Design review: a 64-residue minibinder against GrdX

The target is the GrdX protein from *Proteiniborus* sp. DW1, possibly one domain of it.

Target sequence: MEKVIITNNPLIKEKFASTYEVELYHKDYLGVLETVRDKIHLGHELLSHPLAGSIKPNETPYRTILISKNKKQLDMKSLTIIESAIETTKKFIANRPTPDWKDIALFDFQTVDLSLIENVLSNLI

Starting binder, the first template: QKLTFEEAYDLVLKNFLKQLASLRKSGEPNKKSIKSVIKEFNQIMQVLKEVFKDDPEFKEFFIF

In silico complex, binder last:
């Protein structure tokens, strides 16, 4: 199945653009989720869980999500999952906004995000 | 209990970020060293999830 990587993490573009189709967006964490929701409405389906990982959605600024390249009918399973992820993310942000991390911590969050998507990609095939 | 989930999570995250920063400063970290630190973090987070598993707020966090 052909895949598209939706991310706000520039490290993902750097490491994977030669191997995968990568769409890099200049958006926050919630904006990435909303972009994926729009893709699902266009007929793409989730190939990874949008909240995968152990870091709370309000702590890390970075999120990378894998979707199908091909469009089909609206996948209700994907829509249910992404809407739940958006609701959860909004709850965590409302309780505690994302900290103003220093640049070194931002790079570390990018590295963790890369490690998470590498693991997802290796488990799909 | 002396620590809330939020306090315990913050300590674990802070220590994890310190470990990553230490690898960066000690020289050129390799993928094995970084992967090992991330694996340890995920293991500690599983323990934390088990300790706080009955907290309704954490059930959303444990979806994945």
């Amino acid at each position: 199945m052909e895949k598209v990587i939706i991310t706000n993490n520039p490290l993902i573009k750097e490491k994977f653009a030669s191997t995968y189709e990568v769409e890099l967006y200049h958006k926050d964490y919630l904006g990435v989720l909303e972009t994926v929701r729009d893709k699902i409405h266009l007929g793409h389906e989730l190939l990874s869980h949008p909240l995968a990982g152990s870091i709370k959605p309000n702590e890390t600024p970075y999120r990378t999500i894998l979707i199908s390249k091909n469009k089909k009918q609206l996948d209700m399973k994907s829509l249910t999952i992404i809407e739940s992820a958006i609701e959860t993310t909004k709850k965590f942000i409302a309780n505690r906004p994302t900290p103003d991390w220093k640049d070194i911590a931002l790079f570390d969050f990018q590295t963790v995000d890369l490690s998470l998507i590498e693991n997802v990609l290796s488990n799909l095939i | 209990q002396k620590l809330t989930f939020e306090e315990a999570y913050d300590l674990v995250l802070k220590n994890f970020l310190k470990q990553l920063a230490s690898l960066r400063k000690s020289g050129e970290p390799n993928k094995k060293s970084i992967k090992s630190v991330i694996k340890e973090f995920n293991q500690i987070m599983q323990v934390l999830k088990e300790v706080f598993k009955d907290d309704p707020e954490f059930k959303e966090f444990f979806i994945f």

Every structure and every effect on binding described here comes from computation; none has been measured.

The first candidate carries M to I at position 45. M45 sits on the binder's helix 2 and packs against the target's S54. The M45I mutation is predicted to boost affinity for the target, so it joins the template. I45 still rests on S54, and the contacts do not show where the gain comes from.

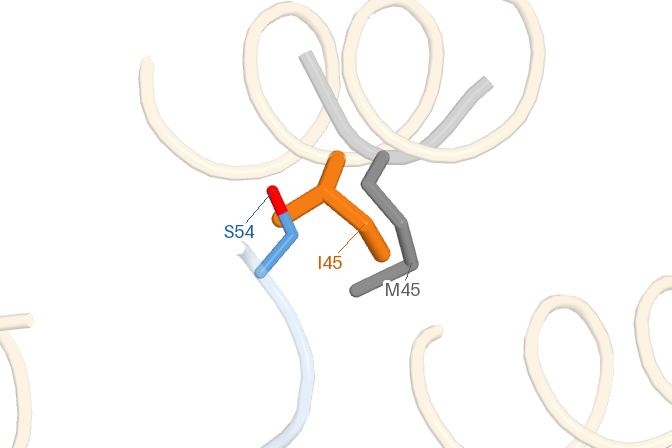
M45I on the binder, with the old side chain in gray, the new one in orange and the target's S54 in blue. Throughout, dashed lines are the polar contacts of just the one model drawn; the text counts only contacts that most of the models share.

The next candidate is K to M at position 35, also on helix 2, where the lysine only grazes the target's S115 and N119. If K35M were made, binding of this binder to the target would probably be compromised, and the template stays as it is. M35 actually packs more closely on both residues, but they are polar, and a greasy side chain is probably a poor match for them.

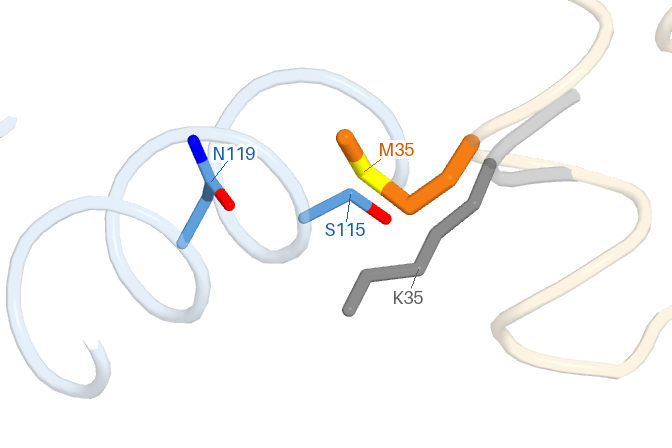
K35M beside the target's S115 and N119.

At the same position, the following candidate is K to Q, replacing the same lightly touching lysine. In this model, K35Q appears to leave the binder no better or worse at binding the target, and it is not carried forward. Q35 brushes S115 and no longer reaches N119. It has no charge but remains polar, which may be why it avoids the methionine's penalty.

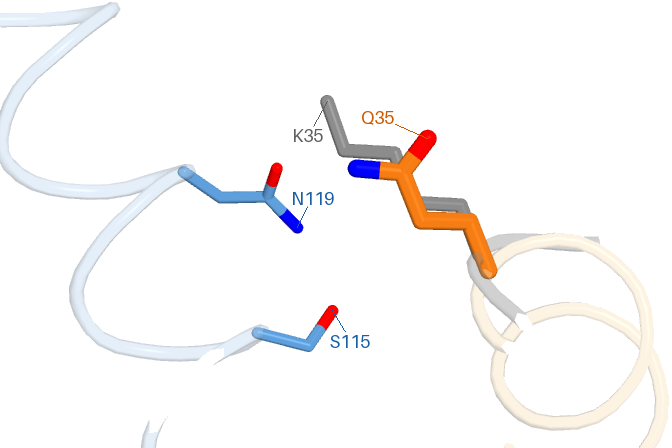
K35Q beside the target's S115 and N119.

Now Y to A at position 9, on helix 1. Y9 hydrogen-bonds through its side chain to the backbone of the target's S54 and K56, and packs on I55 and K56. Grafting Y9A onto the template is predicted to loosen its grip on the target, so Y9 stays. A9 makes no steady contact. The neighboring D10 gains a salt bridge with the target's K56, but this apparently does not make up for losing a large aromatic ring and its hydroxyl.

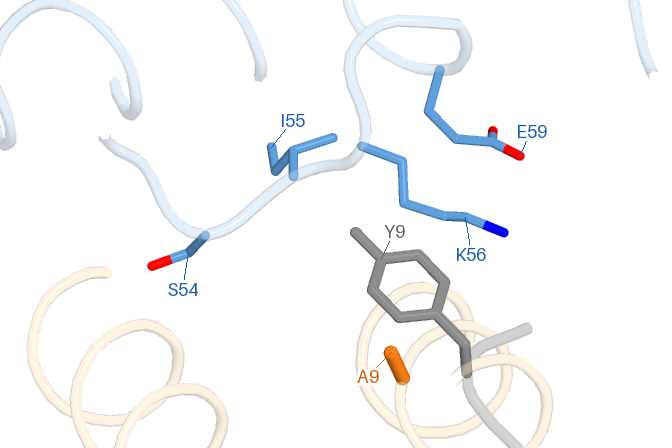
Y9A facing the target's S54, I55, K56 and E59.

Three mutations come together next: E to D at position 6, N to D at position 30 and E to D at position 57. E6, on helix 1, lies loosely against the target's K56 and N95; N30, in a loop, and E57, on helix 3, have no steady contact. The trio is predicted to boost affinity for the target, and all three enter the template. D6 now forms a salt bridge with K56, a natural pairing of opposite charges that may contribute. The other two still touch nothing, and the gain cannot be assigned to any one mutation.

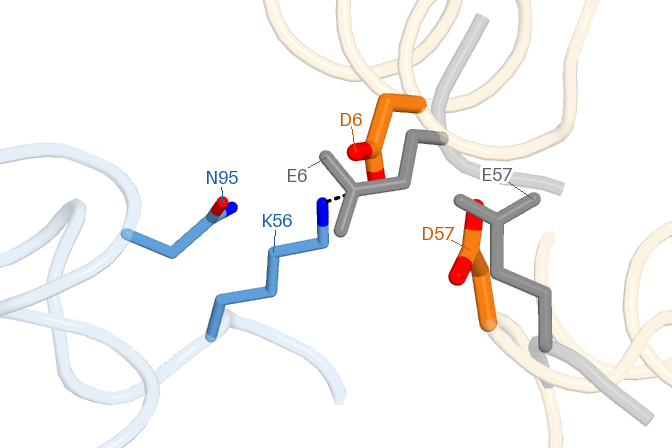
E6D and E57D, with the target's K56 and N95.

The next candidate combines Y to P at position 9, L to F at position 13 and R to A at position 24, all on helix 1. Y9 holds the backbone of S54 and K56, L13 packs on the target's E59, and R24 packs on I104 and F107 while forming a salt bridge with D108. If these three were made, binding to the target would probably be severely compromised, and the template is unchanged. The model no longer places the binder with confidence, so there are no new contacts to read. Proline is a poor fit within a helix and may be part of the trouble, though the three are not separated.

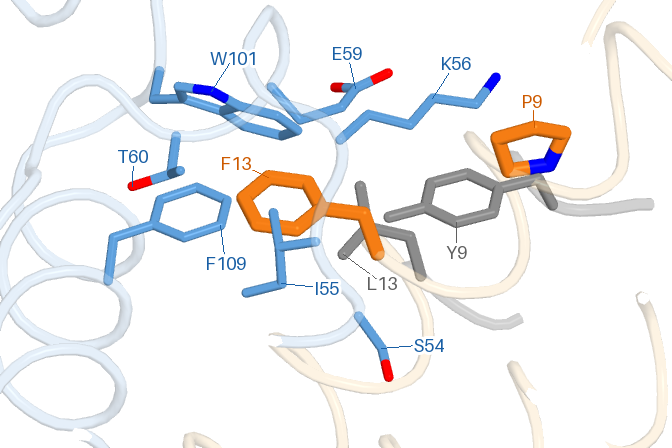
Y9P and L13F laid onto the earlier design's pose, near the target's S54, I55, K56, E59, T60, W101 and F109.

Four mutations follow: F to Y at position 5, K to E at position 31, K to Q at position 35 and F to V at position 58. F5 touches the target's K56 lightly, K31 on helix 2 has a salt bridge with E118, K35 grazes S115 and N119, and F58 on helix 3 has no steady contact. In this model, the set appears to leave the binder better at binding the target, and all four are carried forward. Q35 now hydrogen-bonds to S115, and I38 packs there too, while I34 lets go of T111. E31 sits near E118 with the same charge, which should not help locally. The polar match at S115 may contribute, but the four were not tested apart.

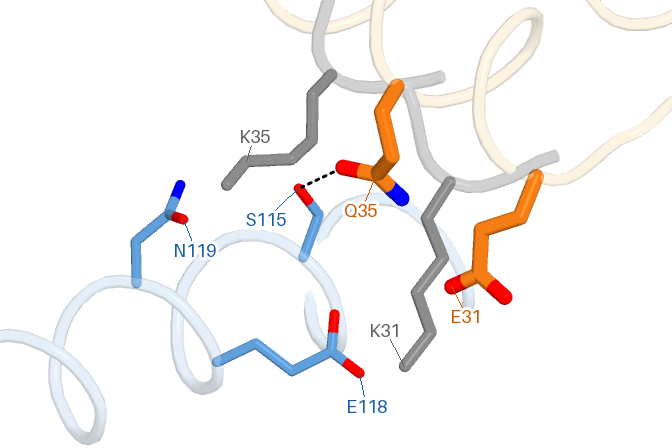
K35Q and K31E, with the target's S115, E118 and N119.

Helix 1 changes again with K to L at position 14, K to G at position 18 and A to T at position 21. K14 and K18 have no steady contact, and A21 only skims the target's I104 and D108. Grafting this trio onto the template is predicted to loosen its grip on the target, and none of it is kept. T21 does pack on I104, so the visible contacts do not explain the loss. Glycine's flexibility within a helix is one possible cause.

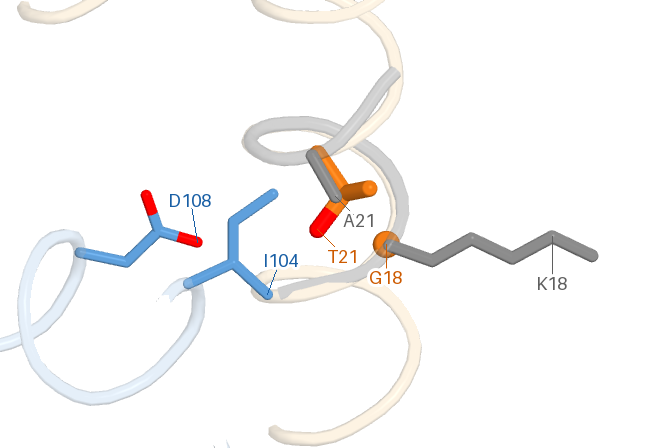
A21T and K18G, near the target's I104 and D108.

A21T returns, this time with V to E at position 47 on helix 2 and F to P at position 62 in the C-terminal loop. A21 still only skims I104 and D108; V47 and F62 have no steady contact. These mutations are predicted to boost affinity for the target, and all three join the template. T21 packs on I104 again. Elsewhere, Y5 settles onto K56, and E60 on helix 3 packs on the target's T88 and hydrogen-bonds to it. T21 appears in both this candidate and the previous one, so it is unlikely to have been the main fault there, but its own share here is unknown.

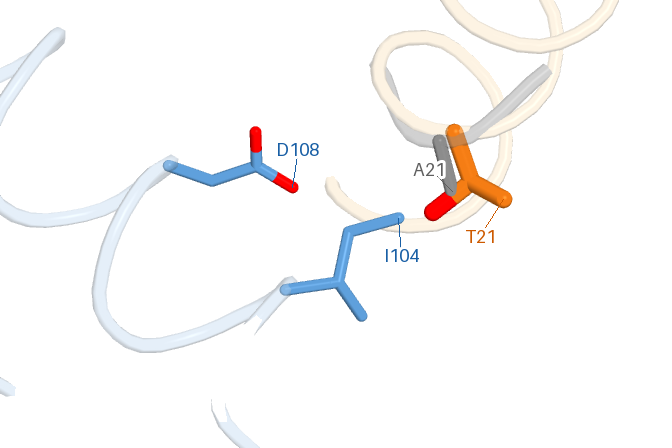
A21T, near the target's I104 and D108.

The next candidate is E to K at position 31, which restores the original lysine where E31 sits close to the like-charged E118. If E31K were made, binding to the target would probably be compromised, and E31 stays. K31 regains its salt bridge with E118, T21 hydrogen-bonds to D108, and R24 hydrogen-bonds to the backbone of I104. Against that, Y5 loses K56, D57 loses F92, and E60 loses its hydrogen bond to T88. Local charge argues for the opposite result, so the cost may lie in those more distant losses.

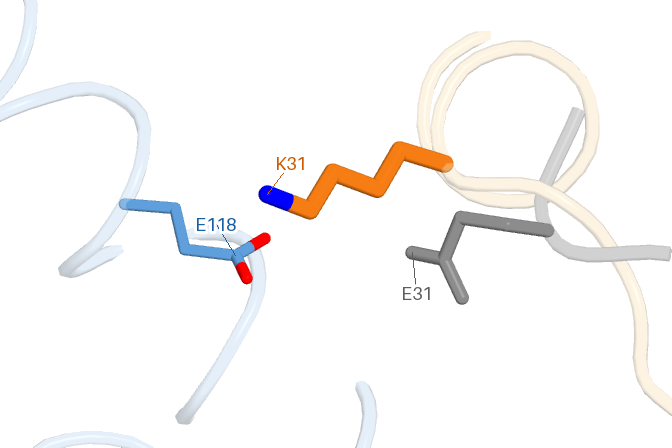
E31K beside the target's E118.

L to I at position 48 comes next, on helix 2, where the leucine has no steady contact with the target. In this model, L48I appears to leave the binder no better or worse at binding the target, and it is not adopted. I48 makes no contact either, and the two side chains are similar in size and greasiness.

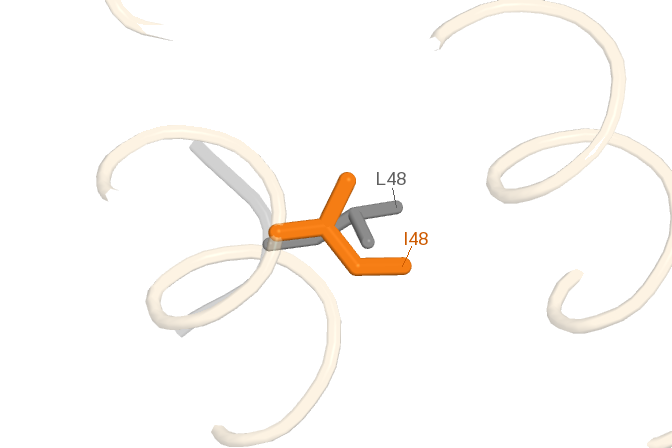
L48I, a position with no target residue close enough to be drawn.

Another set of four is F to V at position 16, T to R at position 21, I to A at position 38 and D to I at position 57. F16 packs on the target's V112, T21 on I104, I38 on V112 and S115, and D57 on F92. Grafting them onto the template is predicted to loosen its grip on the target drastically, and all are dropped. The binder no longer has a confident placement. F16V and I38A both shrink greasy side chains that meet V112, a plausible though unproven cause.

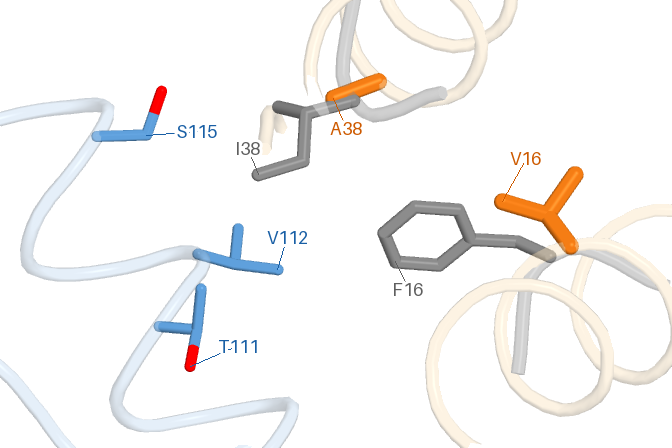
I38A and F16V laid onto the earlier design's pose, near the target's T111, V112 and S115.

The following candidate takes Y to F at position 9, I to L at position 38, E to R at position 60 and F to Y at position 61. Y9 holds the backbone of S54 and K56, and I38 packs on V112 and S115. E60 packs on T88 and F92, hydrogen-bonds to T88 and forms a salt bridge with K91. F61 packs on L51, I55, K56, P57 and F92. The combination is predicted to compromise affinity for the target heavily, and the template stands. No confident placement remains. E60R would set a positive charge against the target's K91, which may account for some of the damage.

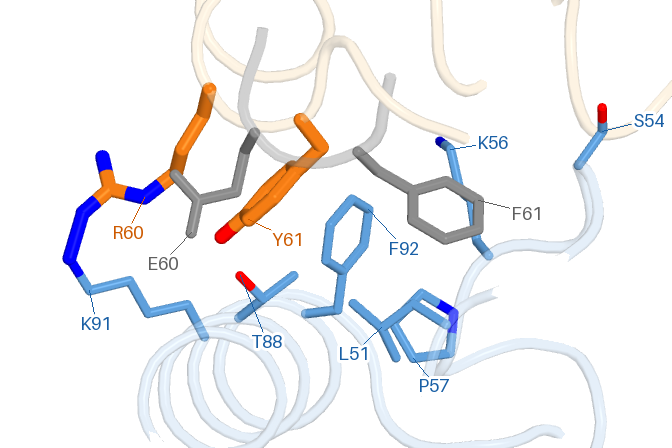
F61Y and E60R, near the target's L51, S54, K56, P57, T88, K91 and F92.

L to K at position 13 is tried alone. L13, on helix 1, packs on the target's E59. If L13K were made, binding to the target would probably be badly compromised, so L13 remains. The model again loses its confident placement. Lysine's charge is opposite to that of E59, so the one listed contact does not explain the result; the position may simply need a greasy side chain.

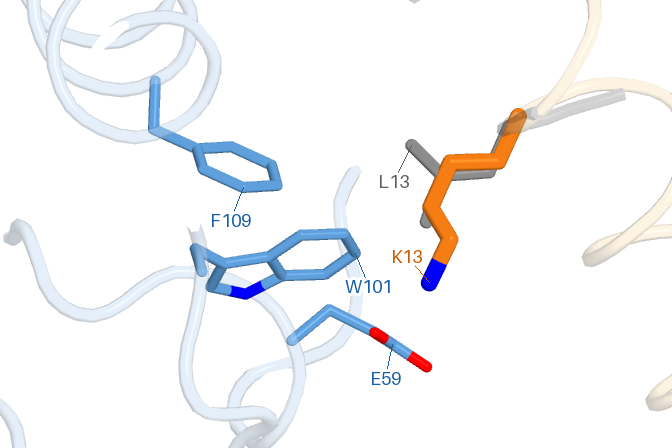
L13K laid onto the earlier design's pose, near the target's E59, W101 and F109.

Next come K to N at position 2, I to A at position 44 and E to D at position 60. K2 and I44 have no steady contact, while E60 holds T88, K91 and F92. In this model, the trio appears to leave the binder worse at binding the target, and none is kept. D60 makes no steady contact, and Y5, D57 and F61 lose their hold on K56, F92 and L51 respectively. Aspartate keeps the charge but is shorter, so it probably falls short of E60's partners.

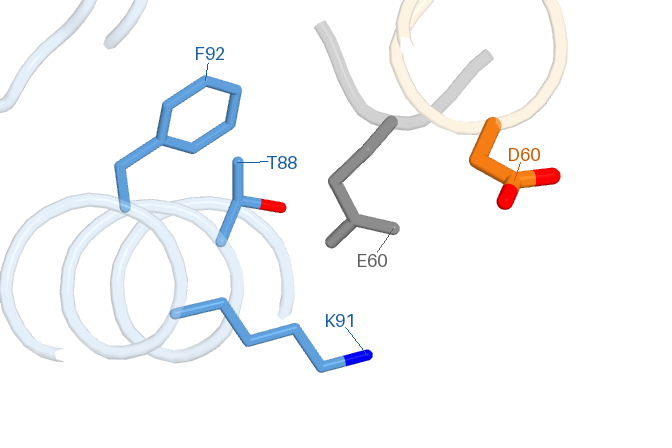
E60D, near the target's T88, K91 and F92.

Four mutations then arrive together: N to H at position 42, E to H at position 60, F to Y at position 61 and F to Y at position 64. N42, on helix 2, hydrogen-bonds to the target's S54. E60 holds T88, K91 and F92, F61 packs on L51, I55, K56, P57 and F92, and F64 packs on H49 and L51. Grafting them onto the template is predicted to loosen its grip on the target, and all are set aside. H42 keeps its bond to S54 and packs there too, but H60 touches nothing steadily. Y61 keeps only F92 and adds K91, while Y64 shifts to K56, P57 and F92. Y5 and D57 also lose their contacts. Losing the negative charge that E60 offers K91 is one likely cost.

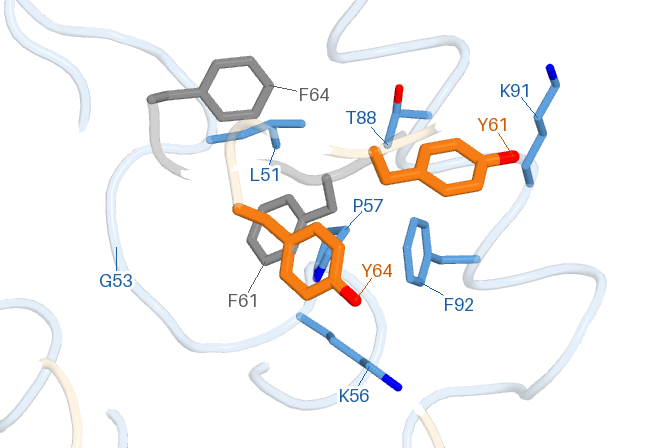
F61Y and F64Y, near the target's L51, G53, K56, P57, T88, K91 and F92.

The next candidate has Y to H at position 9, D to G at position 10, R to D at position 24 and D to E at position 57. Y9 holds the backbone of S54 and K56. D10 has a salt bridge with the target's R96, although it also sits near the like-charged E59. R24 packs on I104 and F107 and pairs with D108, and D57 packs on F92. This set is predicted to compromise affinity for the target very strongly, and the template is kept. Confident placement is lost. R24D would face D108 with a matching negative charge, a probable contributor.

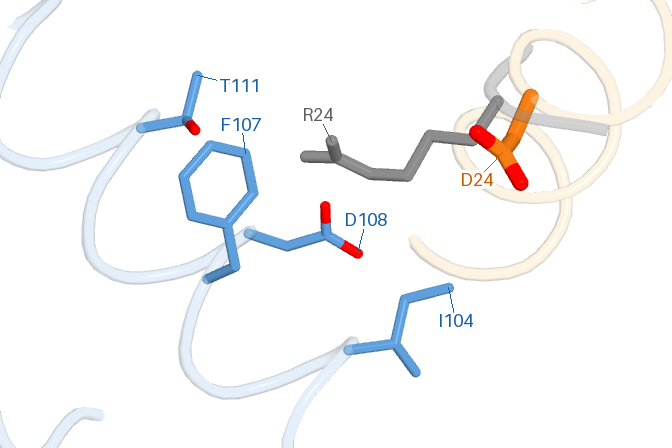
R24D laid onto the earlier design's pose, near the target's I104, F107, D108 and T111.

N to K at position 15, E to K at position 31 and E to D at position 60 are combined next. N15, on helix 1, has no steady contact, E31 lies near E118, and E60 holds T88, K91 and F92. If all three were made, binding to the target would probably be compromised, and the template does not change. K31 packs on E118 and forms a salt bridge with it, and T21 hydrogen-bonds to D108. D60, however, makes no steady contact, and Y5, D57 and F61 again lose K56, F92 and L51. The shorter aspartate is a likely factor, as before.

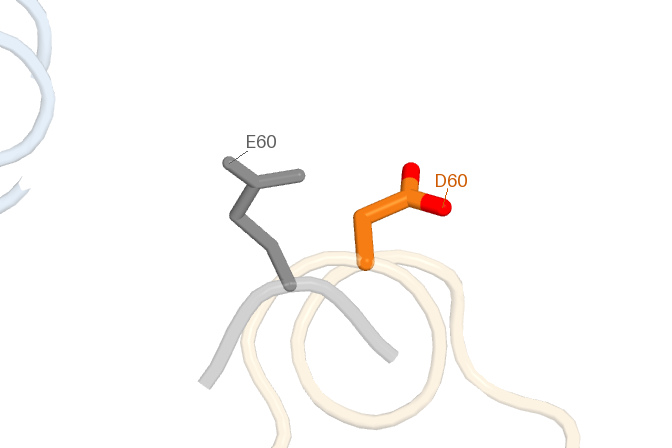
E60D, with the old binder laid onto the new pose and no target residue close enough to be drawn.

K to L at position 14, E to K at position 31 and Q to I at position 46 make up another candidate. K14 and Q46 have no steady contact, and E31 sits near E118. In this model, the trio appears to leave the binder worse at binding the target, and it is rejected. L14 now packs on the target's W101, and K31 pairs with E118. T21 and R24 gain the same hydrogen bonds as with E31K alone, and Y5, D57 and E60 lose the same contacts, so E31K may well account for much of the result.

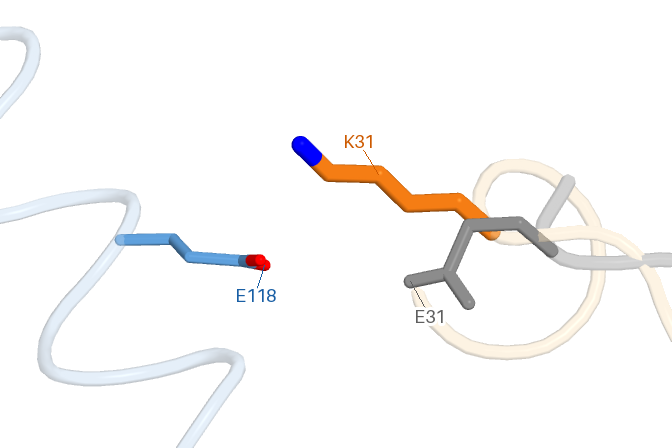
E31K beside the target's E118.

The best design overall is the template formed when A21T, V47E and F62P were added. It also carries M45I, E6D, N30D, E57D, F5Y, K31E, K35Q and F58V, and it is predicted to bind far better than the starting binder.

Final binder sequence: QKLTYDEAYDLVLKNFLKQLTSLRKSGEPDEKSIQSVIKEFNQIIQELKEVFKDDPDVKEFPIF

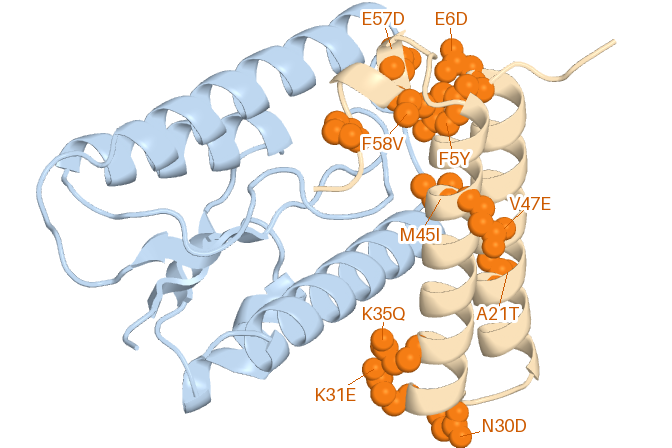
The whole final complex, with the target in pale blue, the binder in pale orange and the side chains that differ from the start as orange spheres.

What this target wants, as far as the predictions go, is a binder with helix 1 well anchored. They favor tyrosine at position 9, reaching the backbone of S54 and K56; alanine there is worse on its own, and proline, phenylalanine and histidine all appear in failed combinations. They also favor a greasy residue at position 13, where lysine alone is very costly. Keeping F16 and I38 against V112, and R24 against I104, F107 and D108, looks prudent, although changes there were only tried in groups.

On helix 3, glutamate at position 60 suits T88, K91 and F92. Aspartate, histidine and arginine all appear in weaker candidates, never alone. F61 and F64 are best left as phenylalanines for the target's L51 region, with the same caution. On helix 2, isoleucine is favored at position 45, and position 35 prefers a polar side chain to methionine near S115 and N119. Glutamate at position 31 outperforms lysine in the later template despite its like-charged neighbor E118, a reminder that one attractive salt bridge does not guarantee a better predicted binder. Aspartate at position 6 and threonine at position 21 belong to successful groups, but their individual value remains open.

The things to avoid are shrinking the greasy contacts, placing like charges against K91 or D108, and putting proline or glycine within helix 1, with the caveat that each of these was seen only in combination.